Designing a minibinder for a Thermococcaceae nucleotidyl transferase domain

The target is a polymerase nucleotidyl transferase domain-containing protein from Thermococcaceae, or possibly one domain of it.

Target sequence: MSFKQLKELVDRIVKYLNGDVTVILFGSYARGDYNRTSDFDIVVISDRLDGNPLERTKPLYALNEDFLPVDIIAYTREEFLKALENLSPTALDAISYGKVLYDDGFYKIAREKFEELKRKGLRKGKYWMIRGY

Starting binder, 86 residues: GLTPEEKRVVKRILKYVRTAIARAEVGGLEKALEKLLKKLKELKLPSSEEFKKRAIKKIKEMEEKENLTPRQKKIVKKLIEKIREQ

The two are predicted to dock like this:
């Protein structure tokens, strides 16, 4: 199990989506508190993703030729921005401490939204919240 | 209940199954199943009856949510058989 295999999977995802994608690693591997049995957690953001949430991840998992233990969470760009506004733990974790594995230029837009939320009082204690909300 | 290690193994099985189900549609059922079973062997499944019961329950819950094709259901059936054999 290795970061090399993750890079290979990400390269296949980028090719599949014709480079129109942003991929962010989050979870234990991004925080640095992983161990030998930890799974990878990635967010895949692309407007080339079709269908409902269950259908859009199937072609991504099909690219996982090495059976890397990975959770893939797929968003369109608008869905990801809405997830941030709705205080999704997955989206907020990914944008706050995640490691960008590939970026088509969307990361800057998502970071700007995150910073806007922080100016409006977004904080993380035990969980994400906006004070006074 | 399950130990923390047993819970982690169940989660890993579900991730491998999701990959196998997706791979079966592009690379063929037999090859996807072969890789799945190899990964399960490397994982060294617990043999306790509580683990088997819990793992099979979670796999069936996933099967109900995912609306699997007949080919994908064959993967789930073989997985459950392998777990029971432990």
């Amino acid at each position: 199990m290795s970061f090399k295999q993750l890079k290979e999977l990400v390269d296949r995802i980028v090719k599949y989506l014709n480079g129109d994608v942003t991929v962010i690693l989050f979870g234990s591997y991004a925080r640095g508190d992983y161990n030998r049995t930890s799974d990878f957690d990635i967010v895949v953001i692309s407007d080339r993703l079709d269908g409902n949430p269950l259908e859009r991840t199937k072609p991504l998992y099909a690219l996982n030729e090495d059976f890397l233990p990975v959770d893939i969470i797929a968003y369109t760009r608008e869905e990801f921005l809405k997830a941030l506004e709705n205080l999704s733990p997955t989206a907020l974790d990914a944008i706050s401490y995640g490691k960008v594995l590939y970026d088509d230029g969307f990361y800057k837009i998502a970071r700007e939204k995150f910073e806007e939320l922080k100016r409006k009082g977004l904080r993380k204690g035990k969980y994400w919240m906006i004070r006074g909300y | 209940g399950l130990t923390p290690e047993e819970k982690r193994v169940v989660k890993r099985i579900l991730k491998y199954v999701r990959t196998a189900i997706a791979r079966a549609e592009v690379g063929g059922l037999e090859k996807a199943l072969e890789k799945l079973l190899k990964k399960l062997k490397e994982l060294k499944l617990p043999s306790s009856e509580e683990f088997k019961k819990r793992a099979i329950k979670k796999i069936k819950e996933m099967e109900e949510k995912e609306n699997l094709t007949p080919r994908q259901k064959k993967i789930v059936k073989k997985l459950i058989e392998k777990i029971r054999e432990q």

The site on the target includes a polar loop around T37, the acidic residues D39, D41 and D71, a helix bearing Y61 and A62, and a loop presenting the hydrophobic F67 and P69. The binder meets it mainly through helix 1, with help from helix 2.

All structures and binding changes here come from computation, with no experimental confirmation. Each mutant carries one swap in the binder and is compared with the template, the best design so far.

Q: What does E to R at position 42, in helix 2, do?

A: Predicted binding is weaker. Neither side chain holds a steady contact with the target, so the cause is unclear, though binder K15 loses its contact with target P69.

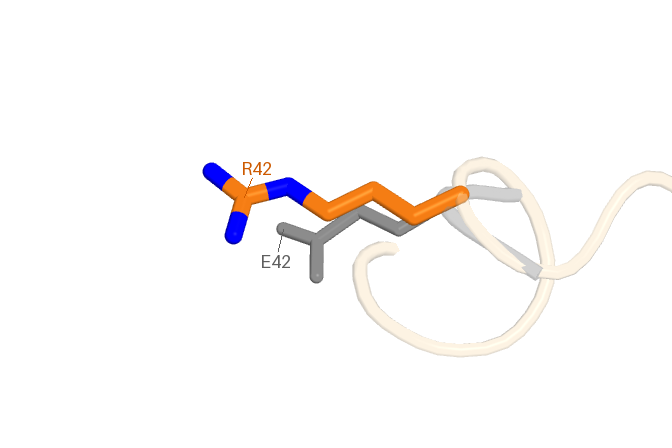
E to R at position 42, with the old side chain gray and the new orange; target residues, blue in close-ups, are too distant to appear. Throughout, dashed lines are the polar contacts of just the one model drawn; some don't hold up in repeat predictions, and the text doesn't count them.

Q: How does L to H at position 36, in helix 2, fare?

A: This mutant is a far poorer predicted binder. The leucine only grazes target F67, yet with histidine the complex cannot be modelled reliably. A polar ring may disturb the binder's own hydrophobic packing.

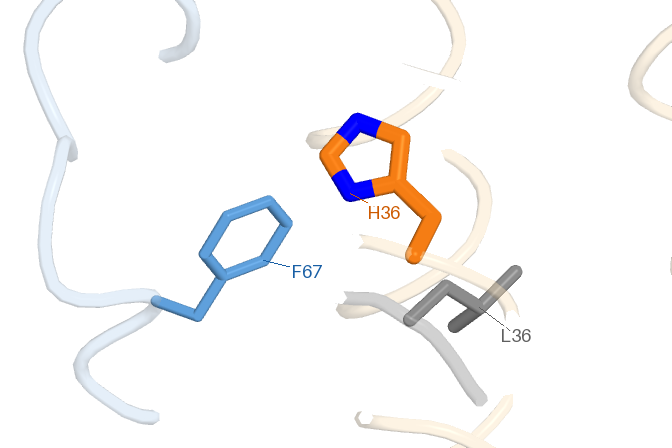
L to H at position 36, beside target F67.

Q: What follows from R to S at position 12, in helix 1?

A: The predicted effect is negative. On the target, the arginine forms a salt bridge with D39, hydrogen-bonds to the backbone of T37 and S38, and rests against P69. Serine merely brushes T37 and D39, and is probably too short to replace those interactions.

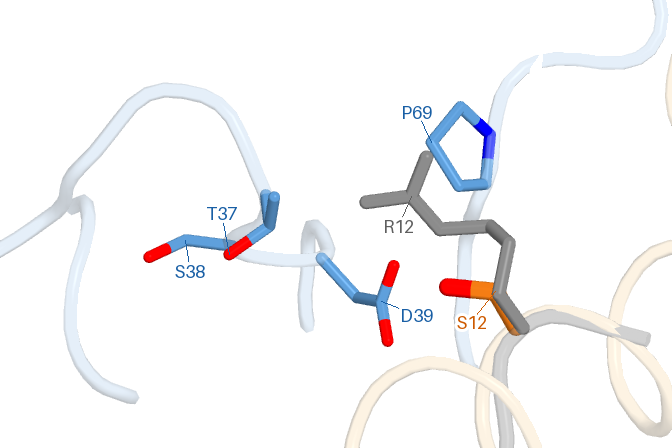
R to S at position 12, with target T37, S38, D39 and P69.

Q: What about R to L at position 18, in helix 1?

A: The mutant is expected to be a weaker binder. Both side chains lie against target Y61, but binder K15 loses touch with target P69. Hydrophobic contact alone apparently does not replace arginine here.

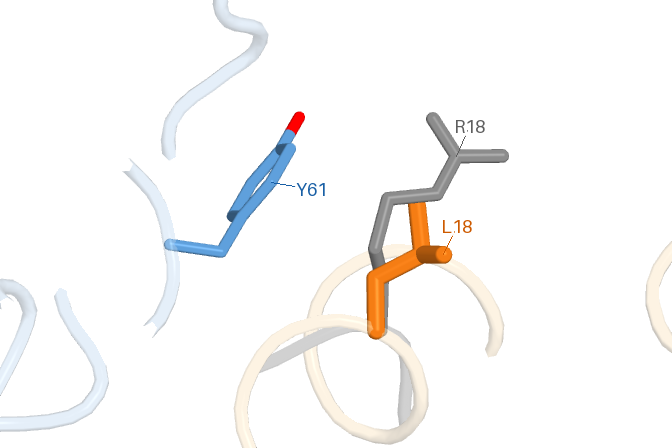
R to L at position 18, beside target Y61.

Q: How does A to V at position 22, in helix 1, turn out?

A: Predicted binding is weaker. Alanine nestles against target Y61 and A62, while valine keeps only A62. Binder R8, K15 and R18 also lose their packing with target T37, P69 and Y61, respectively, suggesting that the added bulk shifts the helix.

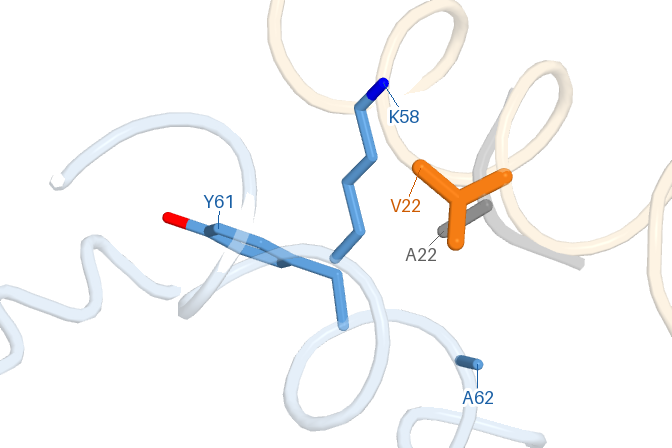
A to V at position 22, with target K58, Y61 and A62.

Q: What happens with R to A at position 18?

A: The result is a poorer predicted binder. This position's contact with target Y61 disappears, as do binder T19's hydrogen bond to target N64 and binder K15's contact with target P69. A new salt bridge from binder E66 to target K58 seems not to compensate.

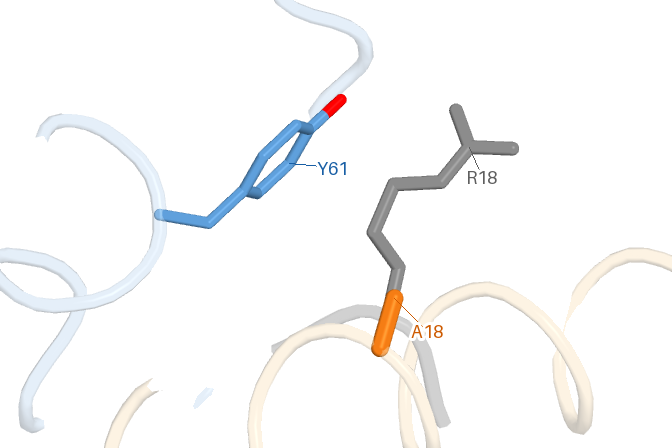
R to A at position 18, beside target Y61.

Q: What does Y to H at position 16, in helix 1, do?

A: The predicted effect is strongly negative. Tyrosine covers target F67 and P69, whereas the mutant has no dependable modelled placement. The smaller, more polar histidine probably suits this hydrophobic patch poorly.

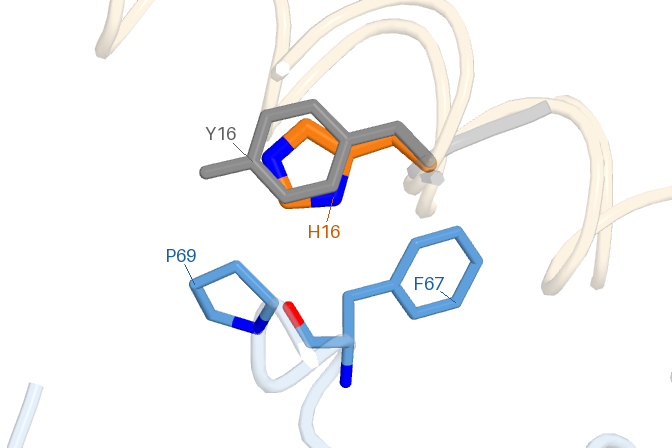
Y to H at position 16, with target F67 and P69.

Q: And T to S at position 3, in the loop before helix 1?

A: Predicted binding is about the same, and the template stays. Neither residue steadily engages the target, and binder R8's lost packing against target T37 appears to cost little.

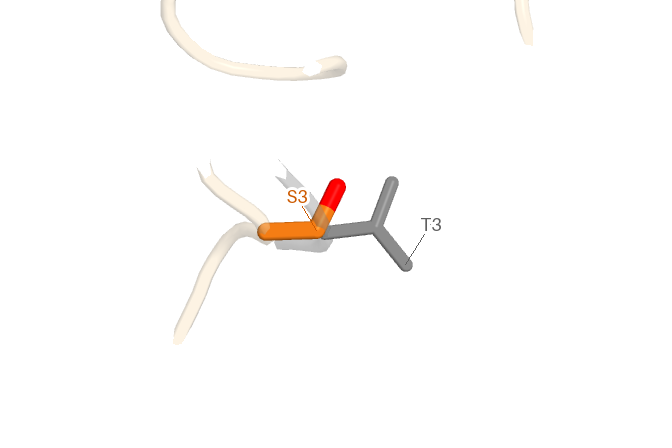
T to S at position 3, with no target residue close enough to show.

Q: How does A to M at position 32, in helix 2, fare?

A: The predicted effect is roughly neutral, so the swap is not kept. Methionine settles against target F67, which alanine only skims. Other changes may balance out: binder R18 gains a hydrogen bond to target Y61, for example, while binder R12 loses one to the backbone of target S38.

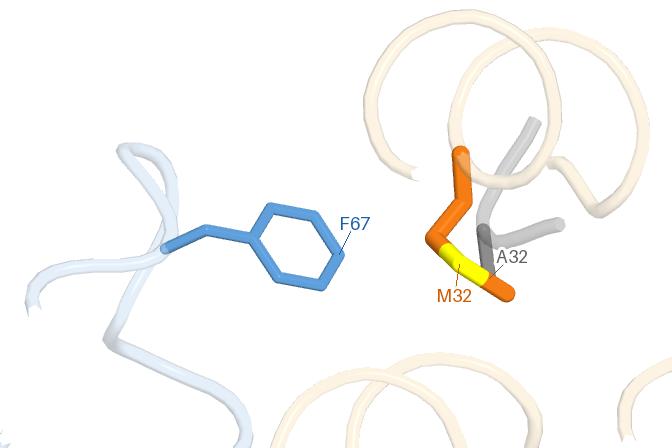
A to M at position 32, beside target F67.

Q: What comes of K to W at position 35, in helix 2?

A: This mutant is expected to be a much weaker binder. Lysine lies along target F67 and hydrogen-bonds to the backbone of target E65. With tryptophan, no trustworthy bound arrangement emerges, perhaps because its rigid rings cannot fit where a flexible chain does.

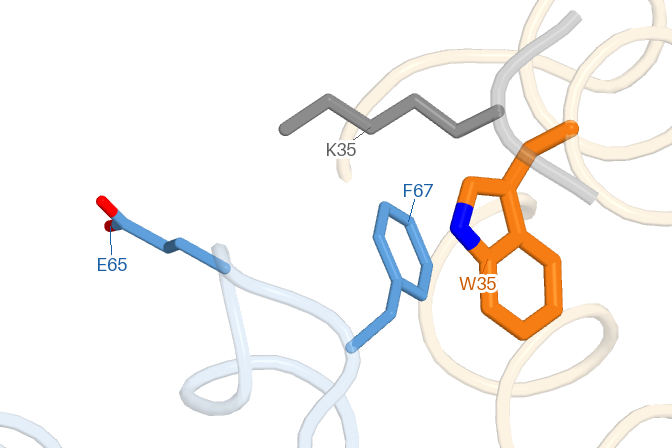
K to W at position 35, with target E65 and F67.

Q: What about K to N at position 15, in helix 1?

A: Predicted binding is stronger, and this mutant becomes the template. Lysine's salt bridges to target D39 and D71 give way to hydrogen bonds with target D71 and the backbone of V70, while contact with P69 remains. Binder K11 now pairs with target D71, so the shorter amide may add backbone bonding while letting a neighbour supply the charge.

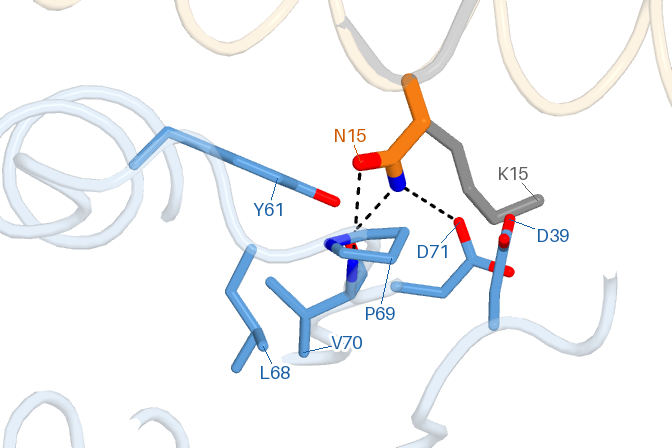
K to N at position 15, with target D39, Y61, L68, P69, V70 and D71.

Q: What follows from A to Y at position 22?

A: The predicted effect is negative. Tyrosine keeps the contacts with target Y61 and A62 and adds K58, so contacts alone do not explain the result. Taken with valine, it suggests that a small residue fits best here.

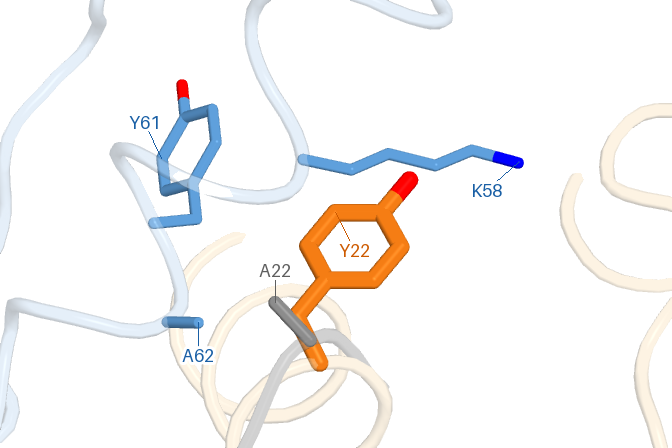
A to Y at position 22, with target K58, Y61 and A62.

Q: How does K to R at position 11, in helix 1, turn out?

A: The mutant is a better predicted binder and becomes the template, with N15 retained. Lysine pairs only with target D71, while arginine bridges both D41 and D71, plausibly because its broad charged group can span the two acids. Binder E5 and R12 gain hydrogen bonds to target T37 and the R36 backbone, respectively, although binder N15 loses its hydrogen bond to target D71 and its contact with P69.

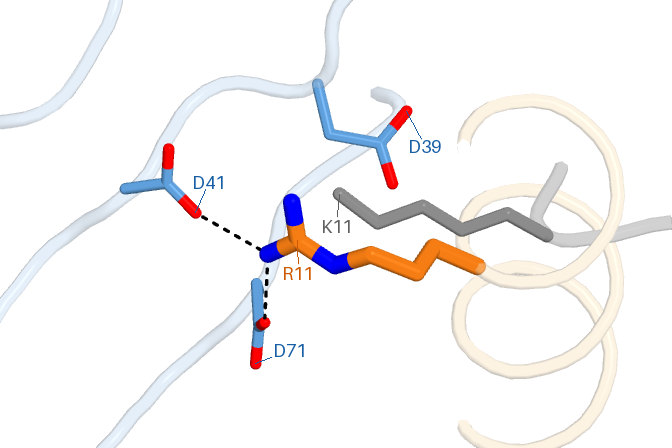
K to R at position 11, with target D39, D41 and D71.

Q: What happens with R to I at position 12?

A: Predicted binding hardly changes, and the template keeps arginine. Isoleucine gives up the salt bridge to target D39 and the backbone hydrogen bonds, but still sits against target T37 and P69. Serine lacks that packing, which may explain the difference, though it is tested on an earlier template.

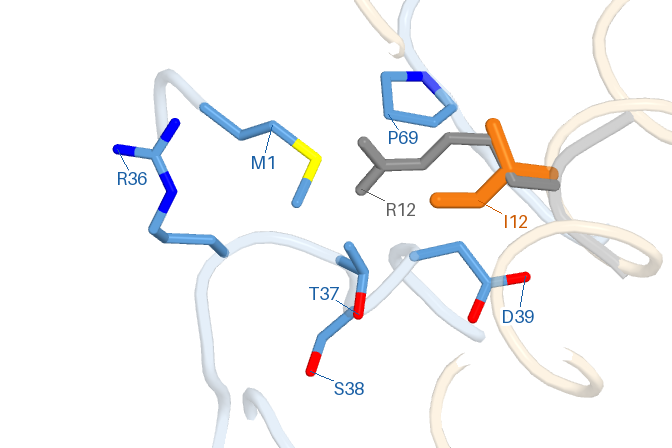
R to I at position 12, with target M1, R36, T37, S38, D39 and P69.

Q: And E to Q at position 42?

A: The predicted effect is about neutral, leaving the template unchanged. Glutamate has no lasting target contact, and glutamine only grazes target R36. The negative charge here seems dispensable.

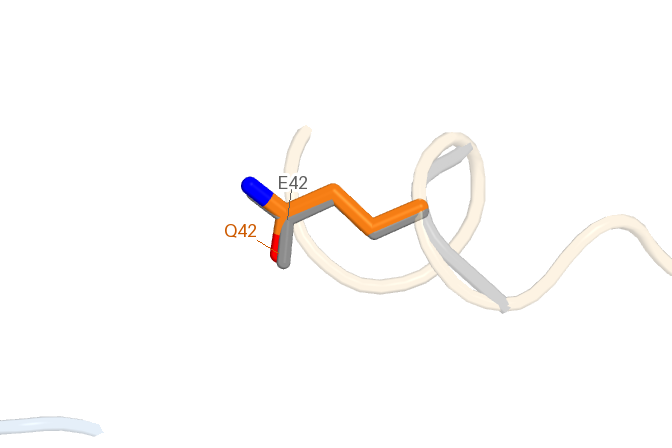
E to Q at position 42, with no target residue near enough to draw.

Q: What does E to K at position 25, in helix 1, do?

A: It gives a poorer predicted binder. Neither residue steadily touches the target, and binder E66 gains a salt bridge to target K58, so the contacts leave this result unexplained.

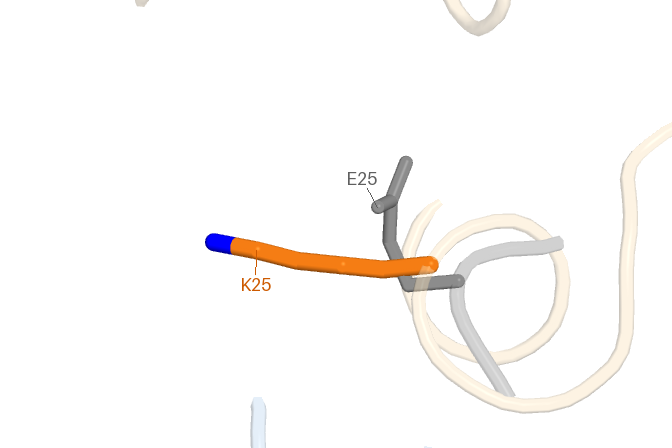
E to K at position 25, with no target residue in range.

Q: What comes of R to V at position 23, in helix 1?

A: Predicted binding is far weaker. Arginine stretches across target A62, E65 and F67 and hydrogen-bonds to the A62 backbone. Valine retains only the packing against A62, so the loss of reach and of a hydrogen bond donor probably matters.

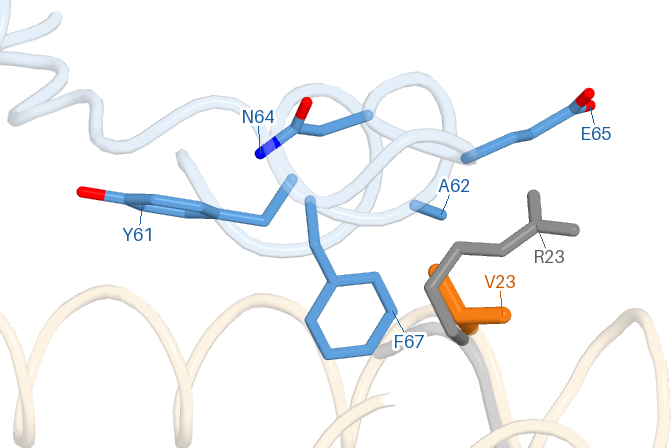
R to V at position 23, with target Y61, A62, N64, E65 and F67.

Q: How does A to L at position 32 fare?

A: The predicted effect is strongly negative. Leucine meets target F67 more fully than alanine does, and other contacts form, but binder R11 loses its salt bridge to target D41 and binder E5 leaves target T37. Since methionine is tolerated, leucine's branched shape may tilt the binder, although the two swaps are made on different templates.

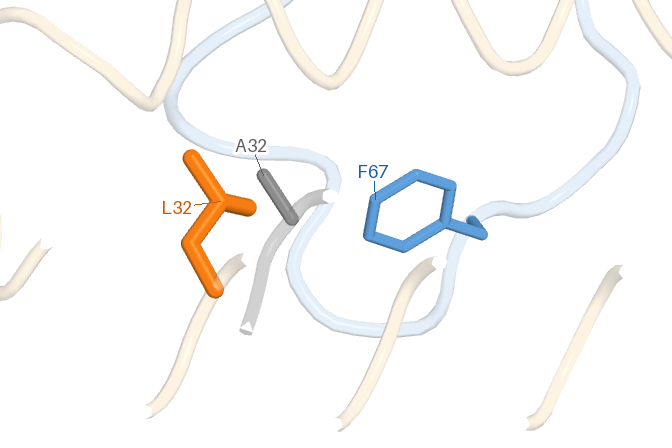
A to L at position 32, beside target F67.

The best design overall carries K to N at position 15 and K to R at position 11. It is a far better predicted binder than the starting design, with a confidently modelled interface.

Final sequence: GLTPEEKRVVRRILNYVRTAIARAEVGGLEKALEKLLKKLKELKLPSSEEFKKRAIKKIKEMEEKENLTPRQKKIVKKLIEKIREQ

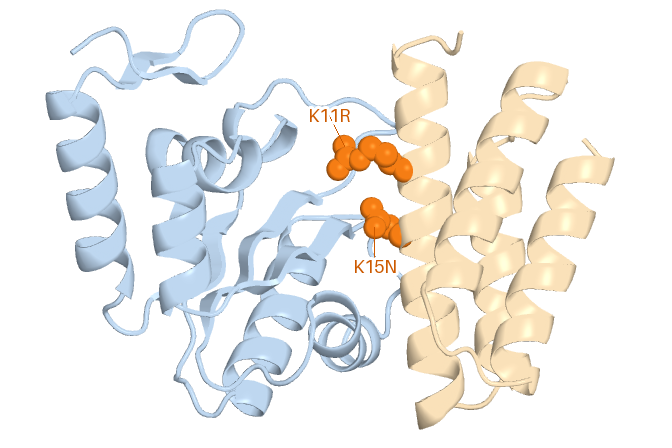
The final complex, with the target pale blue, the binder pale orange and the changed side chains, R11 and N15, as orange spheres.

The predictions favor a binder whose helix 1 carries most of the interface. They prefer arginine at position 11 to span target D41 and D71, and asparagine at 15, which in the final model hydrogen-bonds to target D39, Y61 and the V70 backbone. Position 12 appears to need enough bulk to reach target T37 and P69, as arginine and isoleucine do. Along the target's helix, they favor arginine at 18, a small alanine at 22 and arginine at 23. Around target F67, they favor keeping the binder's aromatic Y16, flexible K35 and hydrophobic L36.

The predictions argue against enlarging binder position 22, shortening 18 or 23, and placing serine at 12, histidine at 16 or 36, leucine at 32 or tryptophan at 35. They also disfavor reversing the charge of binder E25 or E42, even though neither steadily touches the target.